# Fitting a minibinder to a bacteriocin immunity protein

The surface this binder covers is part helix and part loop, with charged, polar and hydrophobic side chains lying side by side. It belongs to our target, a bacteriocin immunity protein from Gammaproteobacteria.

Target sequence: MKNDEKIIESIFSELFDDNLPRYQNSLTSPIDNNDDVYAKARKALSKLDEQDKTAIFDFFKVVISDTSSTIFGTIDGSHFPPNIDGDFTLTYEDEEIQGSLQDLFIEKAENKGIFN

Starting binder, 75 residues: SLRALLENIEQFSLDTQEAILKFAAKVIGVEDHPDYKKHMARVAAASPEEREEELAQFARRAQYQLLLWRRANGL

Predicted complex (target, then binder):
């Protein structure tokens, strides 16, 4: 397996198999008296039925994917944030891995039905 | 289809690739997008040695924009 594929597979798995369930578990925990971002989200979510909560968490997948794709596209040189005009290189184990990171990530997202 | 054209874009001459990418941007509605303008400028400024890579990056952007367009239209 090529290093760019290996890294994308590993990052994709962490985002969707580890981080997303952690957010879901945290935000469906009992409401507390804190006033932080998590407590406010729990309070808002508690007003929704299970179908609507599921819809919101499914949309988290879109946000995660679009955010990751923007970062990968920037590193690849397919996306240009404001005032950023340079070409980036990213090296892992003596191999340049930039160029196709966004394409590889999007392919996995489509194959997993993230946007369905 | 536009998707098939973009997926096979490397089979065409570089001039044809540029024409395809301009057409794709018009169909998708992103001609005013900063990334489209930047890619057009980079292709126009590219040396002969750089042009193939600049068009490859432009094509990757176009494929992503097509995905976003399809998602917005339920396709």
């Amino acid at each position: 397996m090529k290093n760019d594929e290996k890294i994308i597979e590993s990052i994709f798995s962490e985002l969707f198999d580890d981080n997303l369930p952690r957010y879901q578990n945290s935000l469906t925990s009992p409401i507390d008296n804190n006033d932080d971002v998590y407590a406010k989200a729990r309070k808002a979510l508690s007003k929704l039925d299970e179908q609507d909560k599921t819809a919101i968490f499914d949309f988290f997948k879109v946000v995660i994917s679009d955010t990751s794709s923007t970062i990968f596209g920037t590193i690849d040189g397919s996306h240009f944030p404001p005032n950023i005009d340079g070409d980036f290189t990213l090296t892992y184990e003596d191999e340049e891995i930039q160029g196709s990171l966004q394409d590889l990530f999007i392919e996995k997202a489509e194959n997993k039905g993230i946007f369905n | 289809s536009l998707r098939a054209l973009l997926e096979n874009i490397e089979q065409f001459s570089l001039d044809t690739q540029e024409a395809i990418l301009k057409f794709a941007a018009k169909v998708i509605g992103v001609e005013d997008h900063p990334d489209y303008k930047k890619h057009m400028a980079r292709v126009a400024a590219a040396s002969p040695e750089e042009r193939e890579e600049e068009l490859a990056q432009f094509a990757r952007r176009a494929q992503y924009q097509l995905l976003l367009w399809r998602r917005a239209n339920g396709l």

Every structure and outcome here is computed, and none is measured in an experiment. Each mutant is built on the running best, initially the starting binder, and compared with it. Changes are always in the binder, and target residues are marked as such.

## 1. R42->W and Y64->H

Could R42->W with Y64->H give the binder a tighter hold on the target?

Prediction: No, a looser hold.

Helix 3 trades a positive charge for a bulky ring, while helix 4 gets a smaller, more polar ring. Neither the start nor this mutant can be placed reliably on the target, so contacts offer no explanation.

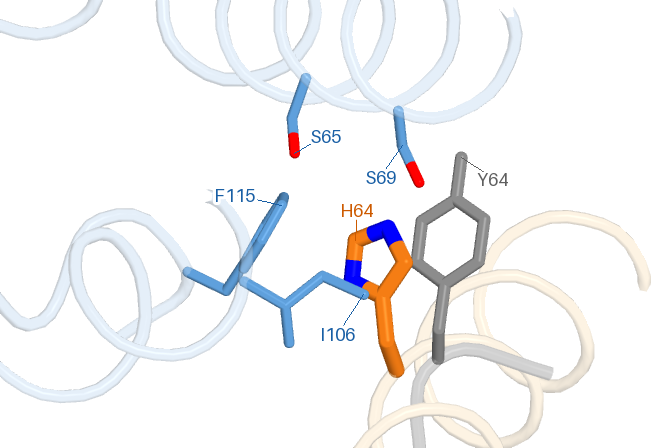
Y64->H, with the old binder overlaid on the new pose, the old side chain gray, the new one orange, and target S65, S69, I106 and F115 blue. Here and below, any dashes link polar atoms that lie close in one sampled model; the text follows the consensus of the predictions, so the two can differ.

## 2. H39->S

What's the effect of H39->S on binding?

Prediction: Negative.

Serine keeps this helix 3 position polar but is much shorter. The lost ring may matter for packing, though the binding geometry is uncertain.

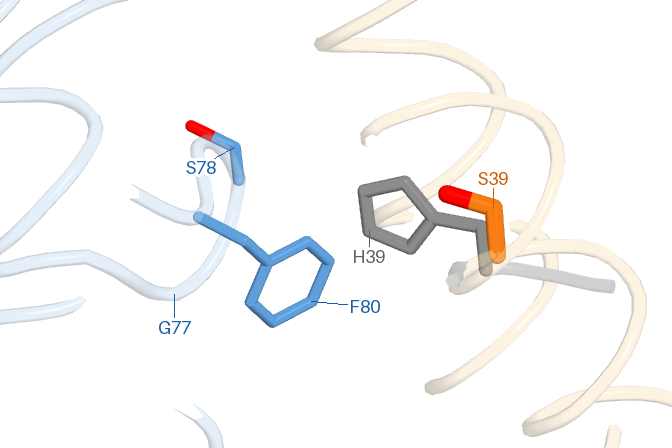
H39->S beside target G77, S78 and F80.

## 3. R42->M and R60->P

Does pairing R42->M with R60->P cost us any binding?

Prediction: Yes, binding is weaker.

Two positive charges go, and proline, which tends to break helices, enters helix 4. Either change could be responsible.

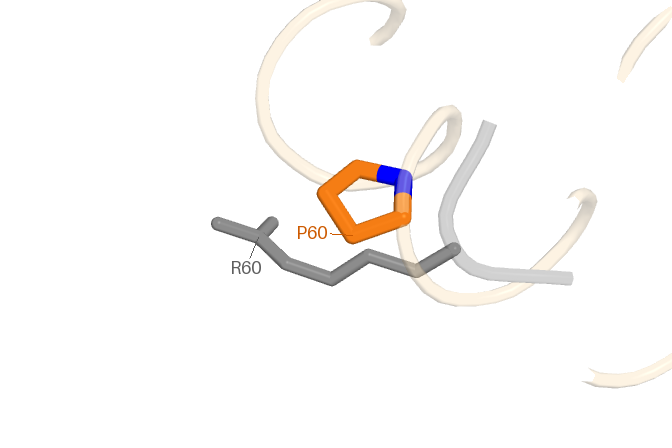
R60->P, with the old binder overlaid on the new pose and no target residue close enough to draw.

## 4. R60->G and L67->M

Which binds more tightly, the mutant with R60->G and L67->M or the running best?

Prediction: Neither; they look equivalent.

In helix 4, glycine removes a side chain and methionine keeps another hydrophobic. Both effects could be small, or they could cancel. The start stays the running best.

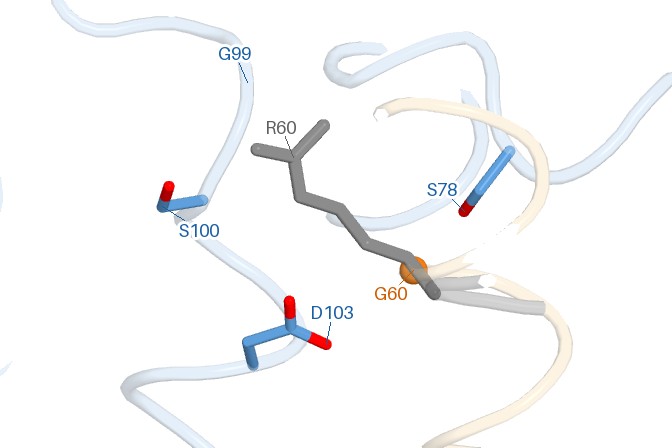
R60->G beside target S78, G99, S100 and D103.

## 5. D35->L and R60->L

Could D35->L with R60->L tighten the hold?

Prediction: No, it loosens.

Leucines replace charged residues in helices 3 and 4. With no dependable model of the complex, the loss cannot be traced to a contact.

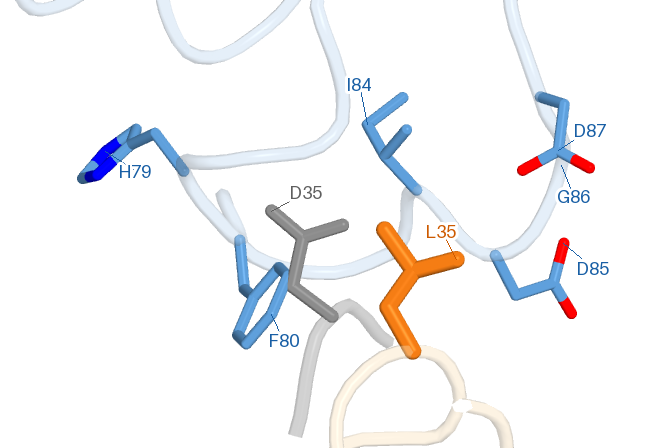
D35->L near target H79, F80 and I84 through D87, with the old binder overlaid on the new pose.

## 6. R3->N and R42->K

What effect do R3->N and R42->K have on binding?

Prediction: Negative.

Helix 1 loses a charge, while position 42 stays positive but gives up arginine's flat, hydrogen-bonding tip. The placement is again unsettled, and the two effects cannot be separated.

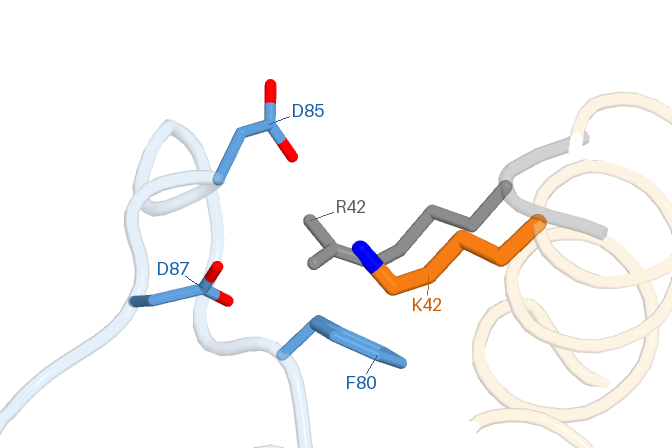
R42->K beside target F80, D85 and D87.

## 7. E53->K and R61->F

Do E53->K and R61->F cost us anything in binding?

Prediction: No, binding improves.

The model now settles into a defined position. On helix 4, K53 forms a salt bridge with target D87, which the old glutamate may have repelled, and F61 just grazes target S78. Neither change earns the credit alone, and both enter the running best.

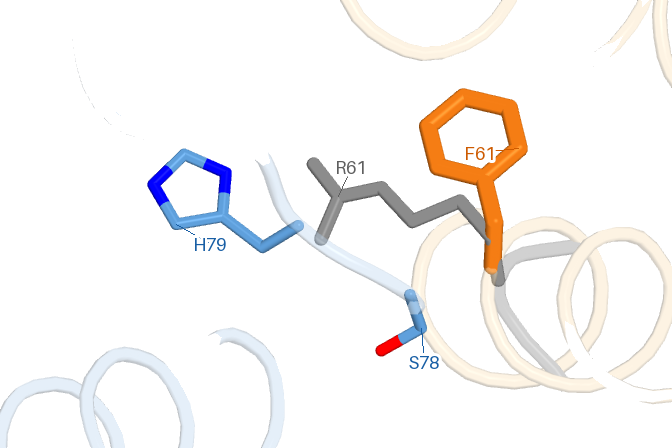
R61->F beside target S78 and H79.

## 8. R42->W

Compare the R42->W mutant with the running best: which binds more tightly?

Prediction: The running best does.

R42 rests against target F80, hydrogen bonds to the backbone of target D85 and pairs with the charge of target D87. Tryptophan probably cannot do all three jobs, and the mutant has no clear placement.

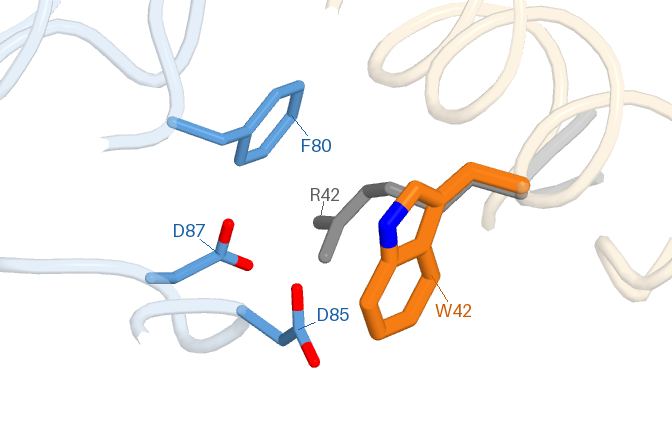
R42->W beside target F80, D85 and D87.

## 9. R71->E

Could R71->E give the binder a firmer grip?

Prediction: No, a looser one.

Near the end of helix 4, R71 forms a salt bridge with target D66. Glutamate makes no lasting target contact, so the broken bridge is the likely cause.

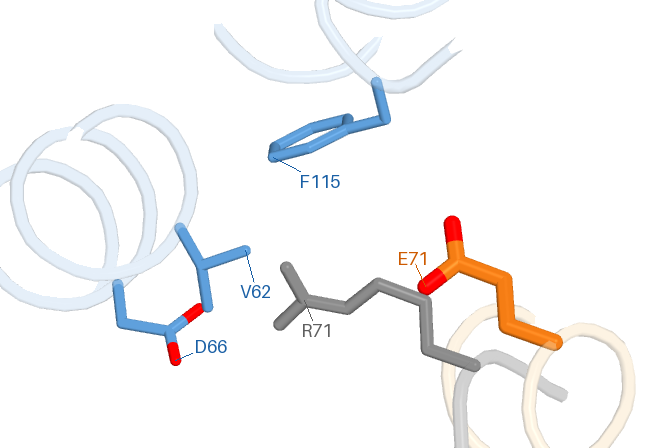
R71->E beside target V62, D66 and F115.

## 10. D35->W

What's the effect of D35->W on binding?

Prediction: Strongly negative.

D35 nestles against target H79 and F80, hydrogen bonding to the former and to the backbone of the latter. With tryptophan, the binding geometry becomes uncertain. This spot seems to suit a small polar group.

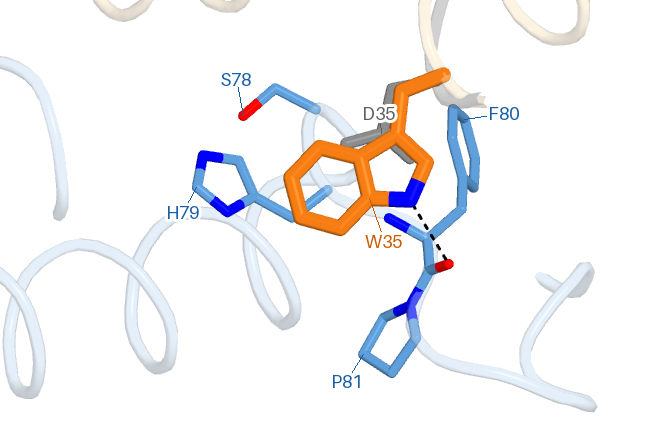
D35->W beside target S78, H79, F80 and P81.

## 11. D35->H and K38->E

Does combining D35->H with K38->E cost any binding?

Prediction: Yes, some binding is lost.

Along with D35, this replaces a helix 3 lysine that lies against target F80 and forms a salt bridge with target D85. Glutamate could repel that aspartate, but the mutant's position is unclear and either change may be to blame.

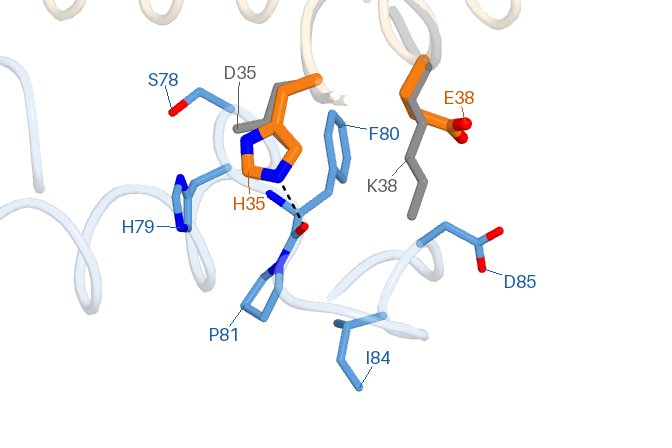
D35->H and K38->E near target S78 through P81, I84 and D85.

## 12. K38->A and R71->H

Which holds the target more tightly, the mutant with K38->A and R71->H or the running best?

Prediction: The running best.

The old side chains form salt bridges with target D85 and D66, respectively. Alanine and a mostly neutral histidine are unlikely to sustain either, and the model no longer finds a reliable fit.

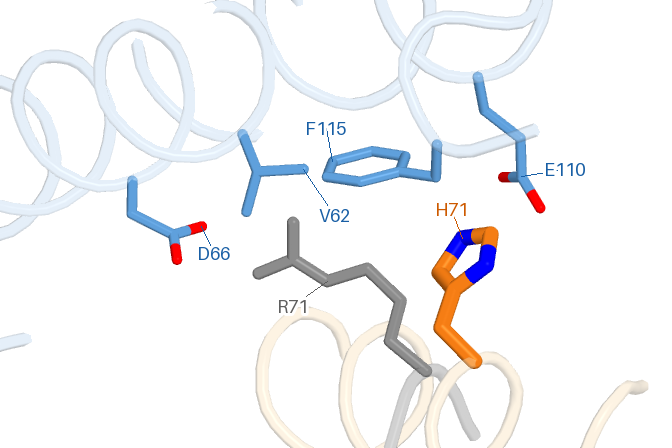
R71->H beside target V62, D66, E110 and F115.

## 13. L67->H

Could L67->H strengthen the hold on the target?

Prediction: Yes, a far tighter hold.

Leucine at this helix 4 position touches only target I106. Histidine keeps that contact, reaches target E110 and F115, and hydrogen bonds to that glutamate. Binder F61 also settles against target S78. A ring that both packs and hydrogen bonds appears well suited to this mixed patch, and H67 joins the running best.

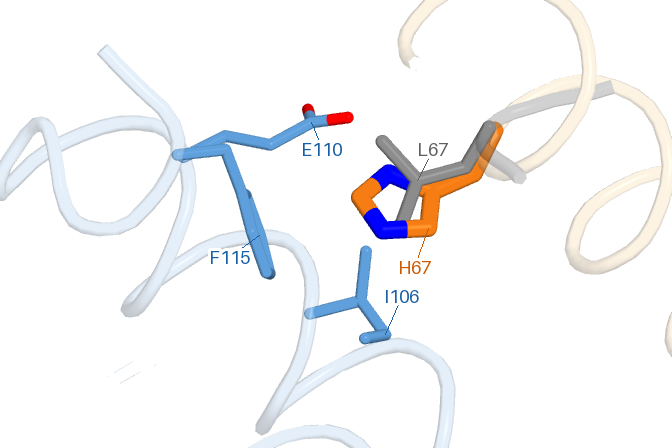
L67->H beside target I106, E110 and F115.

## 14. H67->I

What effect does H67->I have on binding?

Prediction: Strongly negative.

Isoleucine, like leucine, meets only target I106. A new salt bridge between binder R60 and target D103 evidently does not compensate. Hydrophobic bulk alone seems a poor substitute for histidine, which stays.

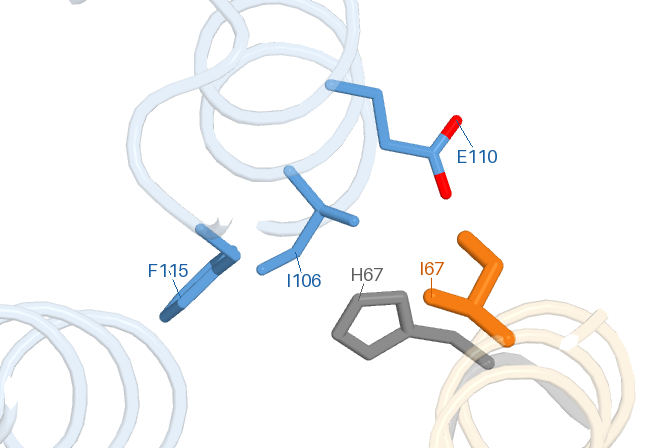
H67->I beside target I106, E110 and F115.

## 15. Q63->R

Does Q63->R cost us anything in binding?

Prediction: No, it gains binding.

Glutamine on helix 4 only brushes target D103, whereas the longer, positive arginine forms a salt bridge with it. Binder R60 also gains a hydrogen bond to the backbone of target D76 and contact with target S78. Both developments plausibly help, and R63 is carried forward.

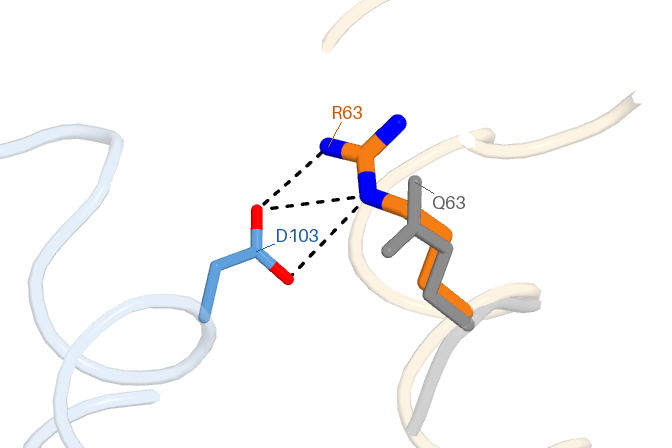
Q63->R beside target D103.

## 16. R71->E

With H67 and R63 in place, which binds more tightly, the R71->E mutant or the running best?

Prediction: The running best, by a wide margin.

Glutamate keeps arginine's contact with target F115 and adds target V62, but puts a like charge beside target D66 in place of the salt bridge. Binder R60 loses its hold on target D76 and S78, and F61 its packing against that serine, suggesting that the disturbance spreads along helix 4.

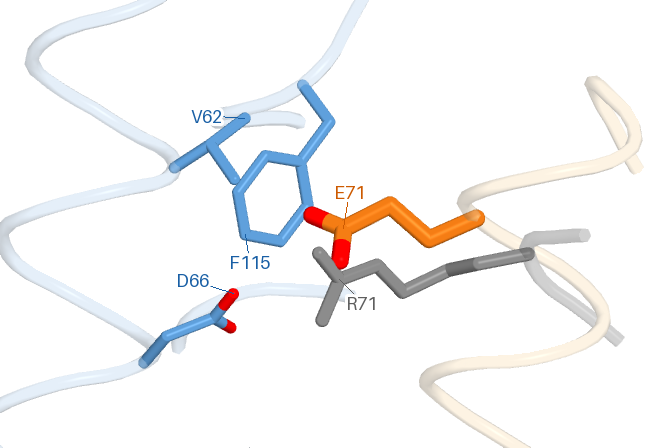
R71->E beside target V62, D66 and F115.

## What this target wants from a binder

The overall best design carries E53->K, R61->F, Q63->R and L67->H, and is predicted to bind far better than the start.

Final sequence: SLRALLENIEQFSLDTQEAILKFAAKVIGVEDHPDYKKHMARVAAASPEEREKELAQFARFARYQLHLWRRANGL

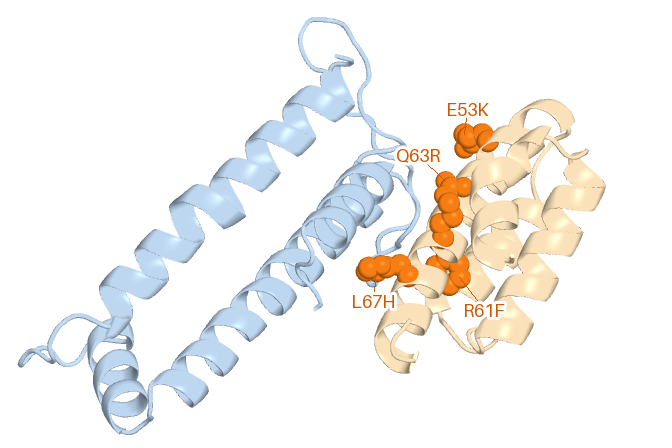
The final complex, with the target pale blue, the binder pale orange and side chains that differ from the start as orange spheres.

The predictions favor positive side chains facing the target's acidic residues: R3 at target E110, K38 at target D85, R42 and K53 at target D87, R63 at target D103, and R71 at target D66. Single changes support arginine at 42, 63 and 71, while the other positions are only varied in pairs.

Against the target loop from S78 to F80, they favor a small, hydrogen-bonding aspartate at binder position 35 and histidine at 39, with R60 and F61 adding contacts. Against the target's helices, they favor rings: binder Y64 lies on target S69, Q102 and I106, and H67 combines packing with a hydrogen bond.

The predictions argue against tryptophan at 35 or 42, serine at 39, a purely aliphatic side chain at 67, and a negative charge at 71.